Researcher: The target is an HPr family phosphocarrier protein from Ezakiella, with this sequence: MIEREFTITDSIGIHARPAALLVNMVKGLGLDVEIEKNGKTAKANSLIGLMGLAAKAGDTIKVRLADGNEEALDKIMEFLKENL

The starting binder is a nanobody, numbered sequentially along its chain: QVQLVESGGGVVQPGRSLRLSCAASGSIFYLIRVGWYRQAPGKQRELVASIRNIRDSTNYADSVKGRFTISRDNSKNTMYLQMNSLKPEDTAVYYCYAKILLPVGSPRGGLNDYWGQGTQVTVSS

Modeller: Every structure and every effect on binding discussed here is a computed prediction, not a measurement.

Researcher: What does G110I, in the binder's CDR3, do?

Modeller: It leaves predicted binding about the same, so the starting design remains the incumbent. Gly110 only grazes the target's Met25, Gly28 and Leu29, while isoleucine rests against that methionine and leucine. Elsewhere, binder Ile54 loses target Pro18, which may offset the added hydrophobic contact.

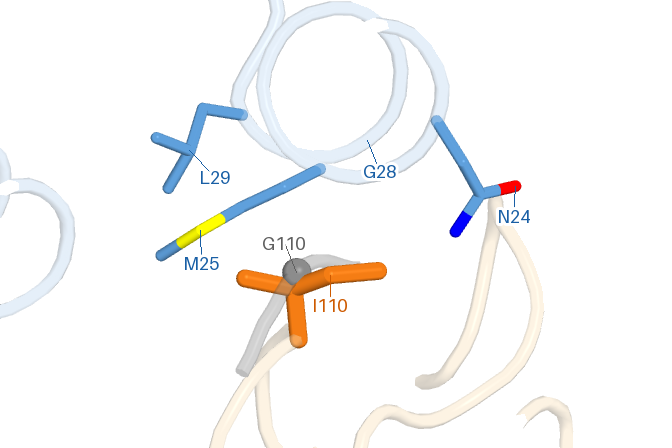
G110I beside target Met25, Gly28 and Leu29, with the old side chain in gray, the new one in orange and target residues in blue, as in all close-ups. Here and below, any dashes link polar atoms that lie close in one sampled model; only those that persist from model to model count as bonds in the text.

Researcher: And Y30F in CDR1, together with G110K?

Modeller: The pair is predicted to weaken binding and is dropped. Binder Tyr30 lies against target Leu21 in the incumbent, but the variant has no reliable placement on the target. Losing the tyrosine's hydroxyl could matter, as could bringing a charged lysine to the nonpolar patch around target Met25.

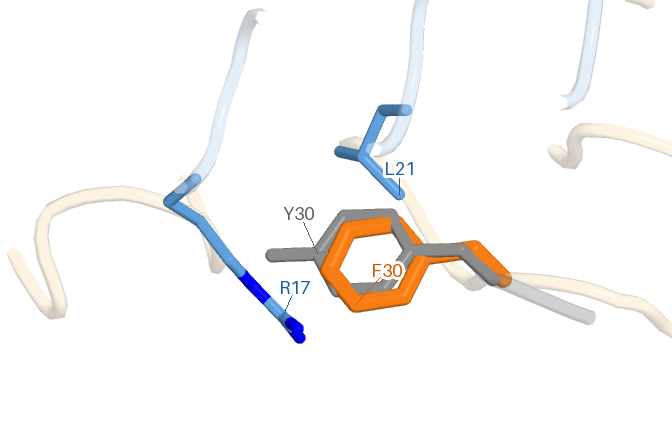
Y30F with target Arg17 and Leu21.

Researcher: How does K99Y in CDR3 fare?

Modeller: Predicted binding weakens, and the binder keeps Lys99. That lysine lies against the target's Glu78 and Glu82, where a flexible, positive side chain suits the acidic surface. Tyrosine is bulky and neutral, which may be why no dependable complex emerges.

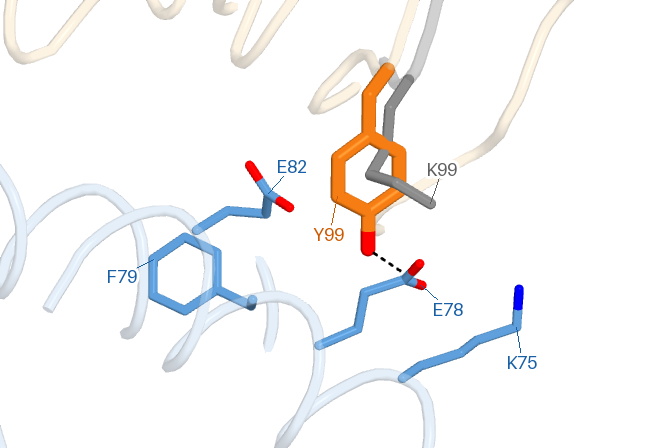
K99Y with target Lys75, Glu78, Phe79 and Glu82.

Researcher: What about N53S, I54V and R55I in CDR2, combined with G110I?

Modeller: Together they are predicted to strengthen binding, and this variant becomes the incumbent. Binder position 53 makes no lasting contact with either side chain. Val54 keeps the target's Pro18 and Asn83 but lets go of Arg17. Ile55 gives up the old arginine's salt bridge to target Asp10 and instead leans on Asp10 and Ser11. Binder Arg52 takes over that bridge and also hydrogen-bonds to the backbone of target Lys81. Ile110 again meets the target's Met25 and Leu29, while binder Leu101 loses target Asn24.

Since G110I alone changes little, the CDR2 swaps probably contribute, though none is isolated. They show that replacing a charged residue need not cost its salt bridge if a neighbour can step in.

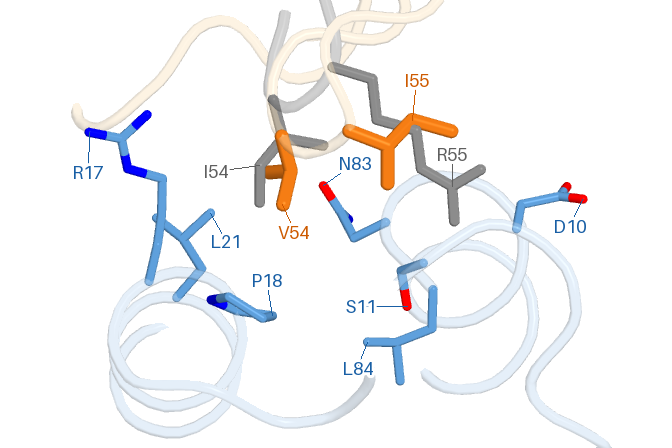
I54V and R55I with target Asp10, Ser11, Arg17, Pro18 and Asn83.

Researcher: What happens with P103L in CDR3?

Modeller: It is predicted to weaken binding and is set aside. Neither proline nor leucine holds a contact with the target here, so the effect looks indirect, perhaps through the shape of the loop. Binder Asn112 gains a hydrogen bond to target Lys75, but binder Arg52 loses its salt bridge to target Asp10, and binder Ile32 slips off target Asn83.

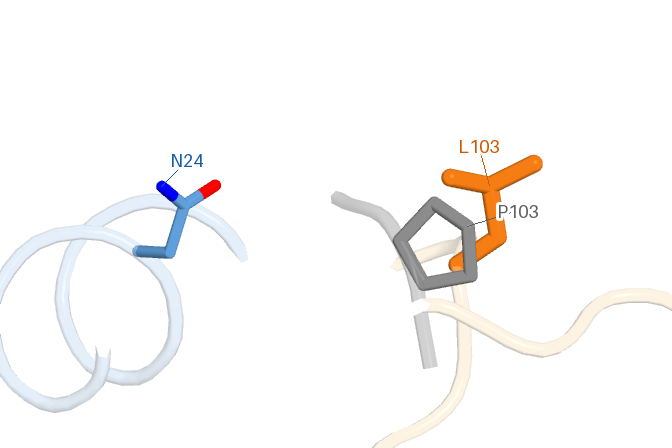
P103L with target Asn24.

Researcher: Suppose the binder takes I110T?

Modeller: Stronger binding is predicted, making this the new incumbent. Threonine keeps the isoleucine's contacts with the target's Met25 and Leu29 and adds Gly28, while binder Leu101 regains target Asn24. Threonine is branched like isoleucine but shorter, so it may sit closer to the helix in this setting.

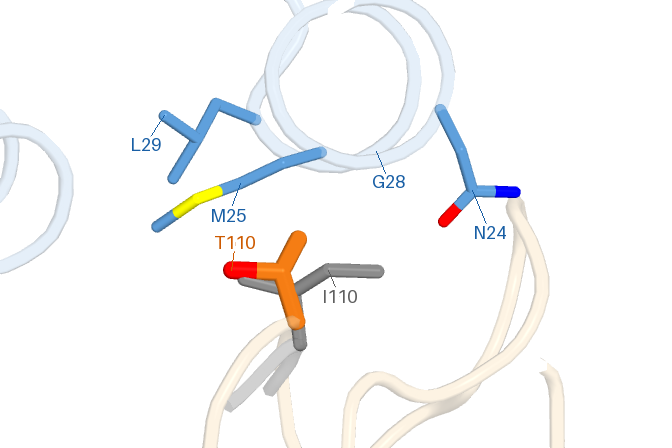
I110T with target Asn24, Met25, Gly28 and Leu29.

Researcher: And I55T with L101T?

Modeller: Binding is predicted to weaken sharply, so neither swap stays. In the incumbent, binder Ile55 touches the target's Asp10 and Ser11, and binder Leu101 covers its Leu21, Asn24 and Met25. The variant finds no convincing position on the target. Both swaps trade hydrocarbon for a smaller, more polar side chain, plausibly loosening CDR2 and CDR3 at once.

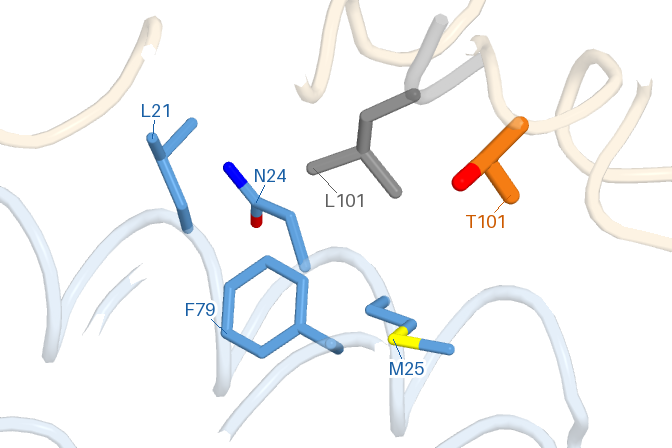
L101T with target Leu21, Asn24, Met25 and Phe79.

Researcher: What if I55T is paired with F29G in CDR1?

Modeller: That also brings a large predicted weakening of binding, and the incumbent stands. Glycine removes the ring that binder Phe29 lays on the target's Leu21 and Asn24, and makes the loop more flexible. The modelled complex is too uncertain to read. I55T is common to this variant and the previous one, but its partners could be responsible.

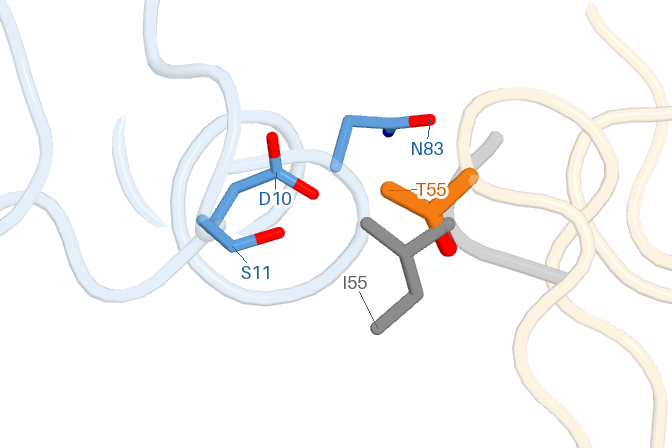
I55T with target Asp10, Ser11 and Asn83.

Researcher: How about F29L together with P103L?

Modeller: This combination is predicted to strengthen binding, and both swaps enter the incumbent. The binder's new Leu29 keeps target Leu21 but loses the phenylalanine's contact with Asn24. Binder Leu103 merely brushes the target's Asn24 and Gly28, where proline brushed Asn24.

The wider change is in CDR3. Binder Pro107 settles onto the target's Leu29, Glu71 and Ala72, while binder Leu101 and Val104 leave target Asn24, and Val104 also leaves target Lys27. That repositioning may explain the gain. P103L alone is unfavorable in an earlier incumbent, so its effect may depend on the surrounding sequence, or F29L may outweigh it.

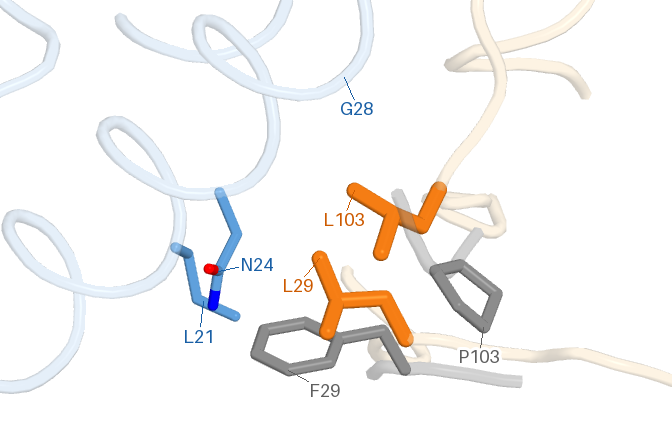
F29L and P103L with target Leu21, Asn24 and Gly28.

Researcher: What comes of D56G in CDR2 plus T110I?

Modeller: The prediction is that they strengthen binding, so both are carried forward. Binder position 56 has no persistent target contact before or after. Thr110 by now touches the target's Leu29 and Lys75, whereas Ile110 covers its Met25, Gly28 and Leu29. Binder Gly105 gains a hydrogen bond to target Gly28, backbone to backbone. The binder's Leu29 reaches target Asn24 and its Ile55 reaches target Asn83, although its Leu101 loses target Leu21.

Isoleucine may suit the repositioned loop, or glycine may help CDR2 by adding flexibility and removing a negative charge. This variant cannot tell those apart.

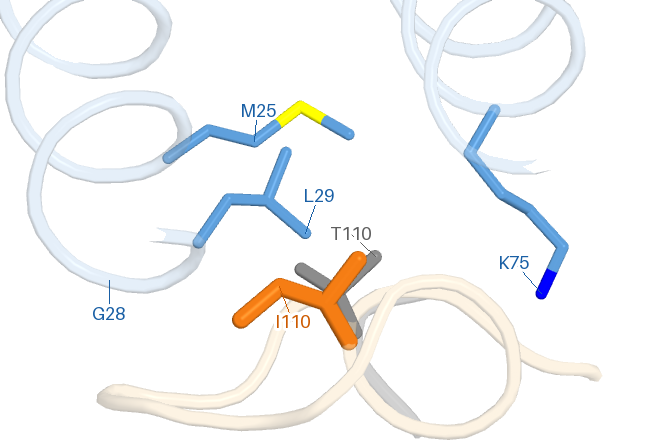
T110I with target Met25, Gly28, Leu29 and Lys75.

Researcher: What is the effect of R33S in CDR1 with I55L?

Modeller: They are predicted to weaken binding greatly and are discarded. Binder Arg33 forms a salt bridge with target Glu82, which a short, neutral serine cannot replace. Leucine branches differently from binder Ile55 and may fit less well against the target's Asp10 and Asn83. With no trustworthy structure for the variant, either explanation remains possible.

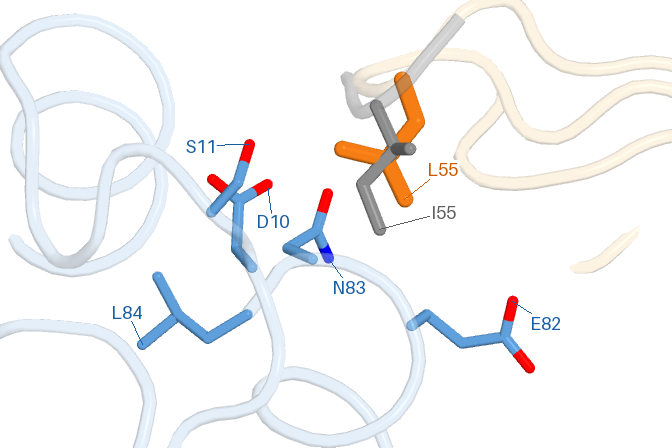
I55L with target Asp10, Ser11, Glu82 and Asn83.

Researcher: And I55V with P107F in CDR3?

Modeller: Predicted binding is much weaker, leaving the incumbent unchanged. Binder Val55 retains the target's Asp10 and Asn83. Phe107, however, only skims the target's Asn24 and Lys27, abandoning the proline's seat on Leu29, Glu71 and Ala72 and its backbone hydrogen bond to Lys75.

The binder's Ile32 and Leu101 both lose target Phe79, and its Leu29 loses target Leu21. Some contacts appear, including binder Leu101 with target Leu21 and binder Arg108 with target Lys27, but apparently do not compensate. The pattern suggests a displaced CDR3, though P107F is not tested alone.

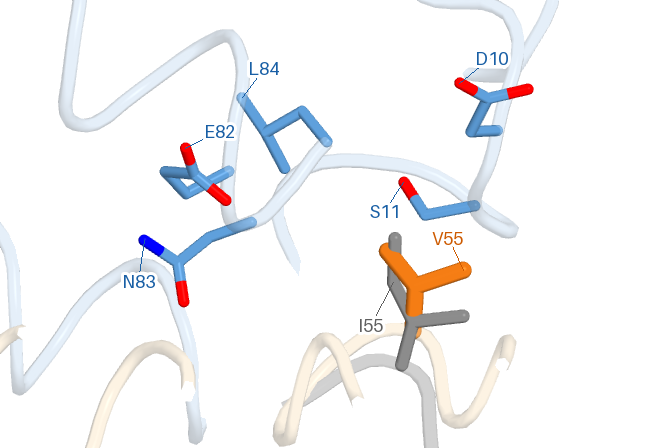
I55V with target Asp10, Ser11, Glu82 and Asn83.

Researcher: What does L111I do in CDR3?

Modeller: It is predicted to weaken binding severely, so leucine stays. Binder Leu111 nestles among the target's Met25, Glu78 and Phe79, and its backbone hydrogen-bonds to target Lys75. With isoleucine, the binder's placement becomes uncertain. The two side chains are the same size, so shape is the likely issue: branching next to the backbone may spoil the fit or the loop's conformation.

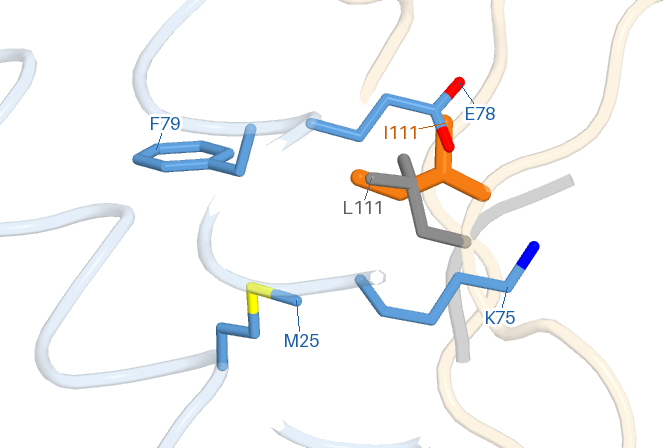
L111I with target Met25, Lys75, Glu78 and Phe79.

Researcher: How do R52G, G105Y, S106D and I110Y behave together?

Modeller: They weaken predicted binding by a wide margin, and none is kept. Removing binder Arg52 takes away the salt bridge to target Asp10 and hydrogen bonds to the backbone of the target's Lys81 and Glu82. Tyrosines at binder positions 105 and 110 may crowd the close approach to target Gly28, and binder Asp106 puts a charge where serine skims target Leu29. No credible complex is available to separate these effects.

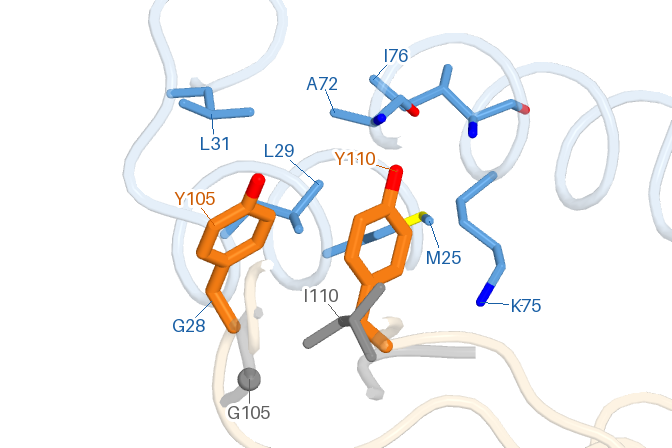
I110Y and G105Y, with the variant laid onto the earlier design's pose, beside target Met25, Gly28, Leu29 and Lys75.

Researcher: What about Y30L by itself?

Modeller: A steep weakening of binding is predicted, and the binder retains Tyr30. Its only steady partner is target Leu21, yet leucine in its place leaves the complex poorly defined. That contact alone hardly explains so large an effect. The ring or its hydroxyl may also support the shape of CDR1.

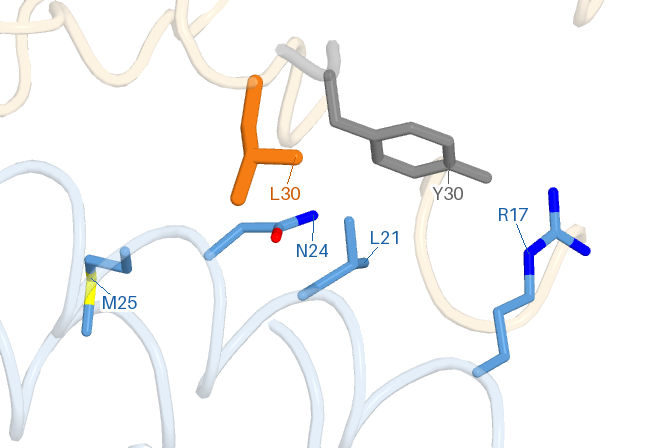
Y30L with target Arg17, Leu21, Asn24 and Met25.

Researcher: And K99H?

Modeller: Histidine here is predicted to weaken binding drastically and is not adopted. Binder Lys99 lies against the target's Glu78 and Glu82 and now forms a salt bridge with Glu78. Histidine is shorter and mostly uncharged at neutral pH, and the variant has no well-defined binding position. Taken with K99Y, this suggests the site needs lysine's reach and positive charge.

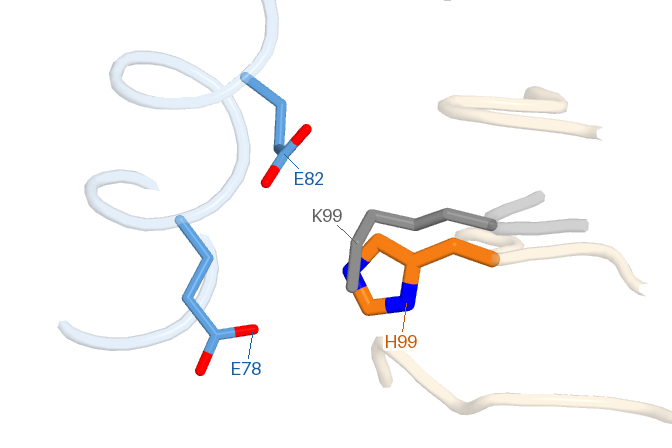
K99H with target Glu78 and Glu82.

Researcher: What happens with L29A and I55N?

Modeller: They are predicted to weaken binding substantially, so the incumbent holds. Binder Ala29 no longer keeps hold of the target's Leu21 and Asn24, nor binder Asn55 of its Asp10 and Asn83. Binder Ile32 also loses target Asn83, and binder Arg52 loses its close contact with target Asp10 and its hydrogen bond to the backbone of Lys81. Shrinking one hydrophobic side chain and making another polar seems to loosen their neighbours too.

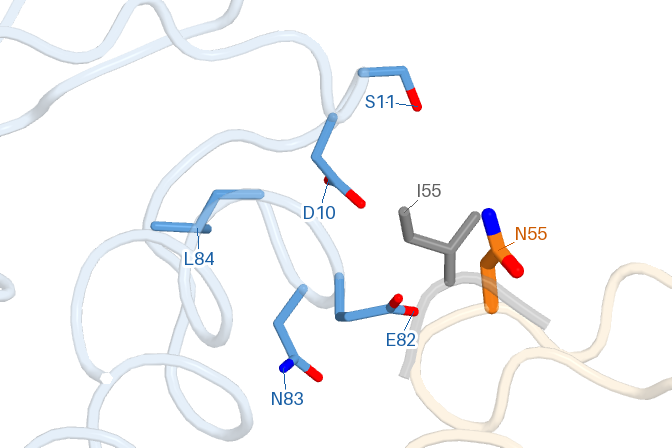
I55N with target Asp10, Ser11, Glu82 and Asn83.

Researcher: Which design comes out best overall?

Modeller: The one carrying F29L, N53S, I54V, R55I, D56G, P103L and G110I. It has a confidently modelled interface and is predicted to bind far more strongly than the starting design.

Its sequence is: QVQLVESGGGVVQPGRSLRLSCAASGSILYLIRVGWYRQAPGKQRELVASIRSVIGSTNYADSVKGRFTISRDNSKNTMYLQMNSLKPEDTAVYYCYAKILLLVGSPRGILNDYWGQGTQVTVSS

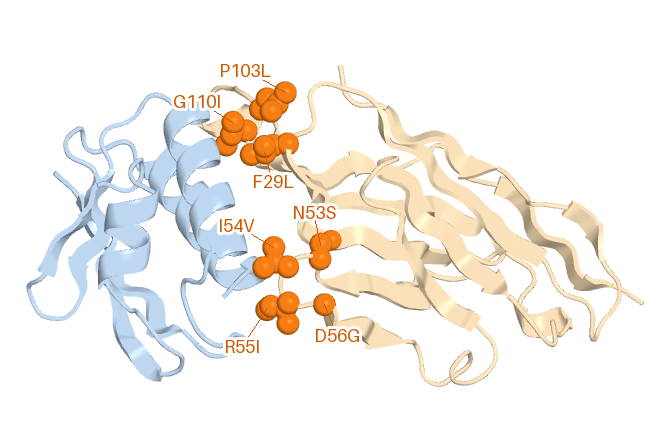
The whole final complex, with the target in pale blue, the binder in pale orange and the side chains that differ from the start as orange spheres.

Researcher: So what does this target want from a binder?

Modeller: The predictions favor long, positive side chains facing its acidic residues: binder Lys99 at target Glu78, binder Arg33 at target Glu82 and binder Arg52 at target Asp10. The evidence is most direct for Lys99, since the arginines are only replaced alongside other swaps.

They also favor closely fitted hydrophobic contacts. The binder's Leu111, Leu101 and Ile32 cover the target's Met25 and Phe79 between them, while its Leu29 and Tyr30 meet target Leu21. In CDR2, Val54 rests on target Pro18, and Ile55 on the target's Asp10 and Asn83. In CDR3, Gly105 and Pro107 lie close along the target and offer backbone hydrogen bonds, and position 110 takes a compact, branched residue, isoleucine or threonine depending on context.

The clearest things to avoid are tyrosine or histidine at binder position 99, isoleucine at 111 and leucine at 30. On the less certain evidence of combined swaps, the predictions also disfavor very small residues at 29, polar ones at 55 and 101, and bulky rings at 105, 107 and 110.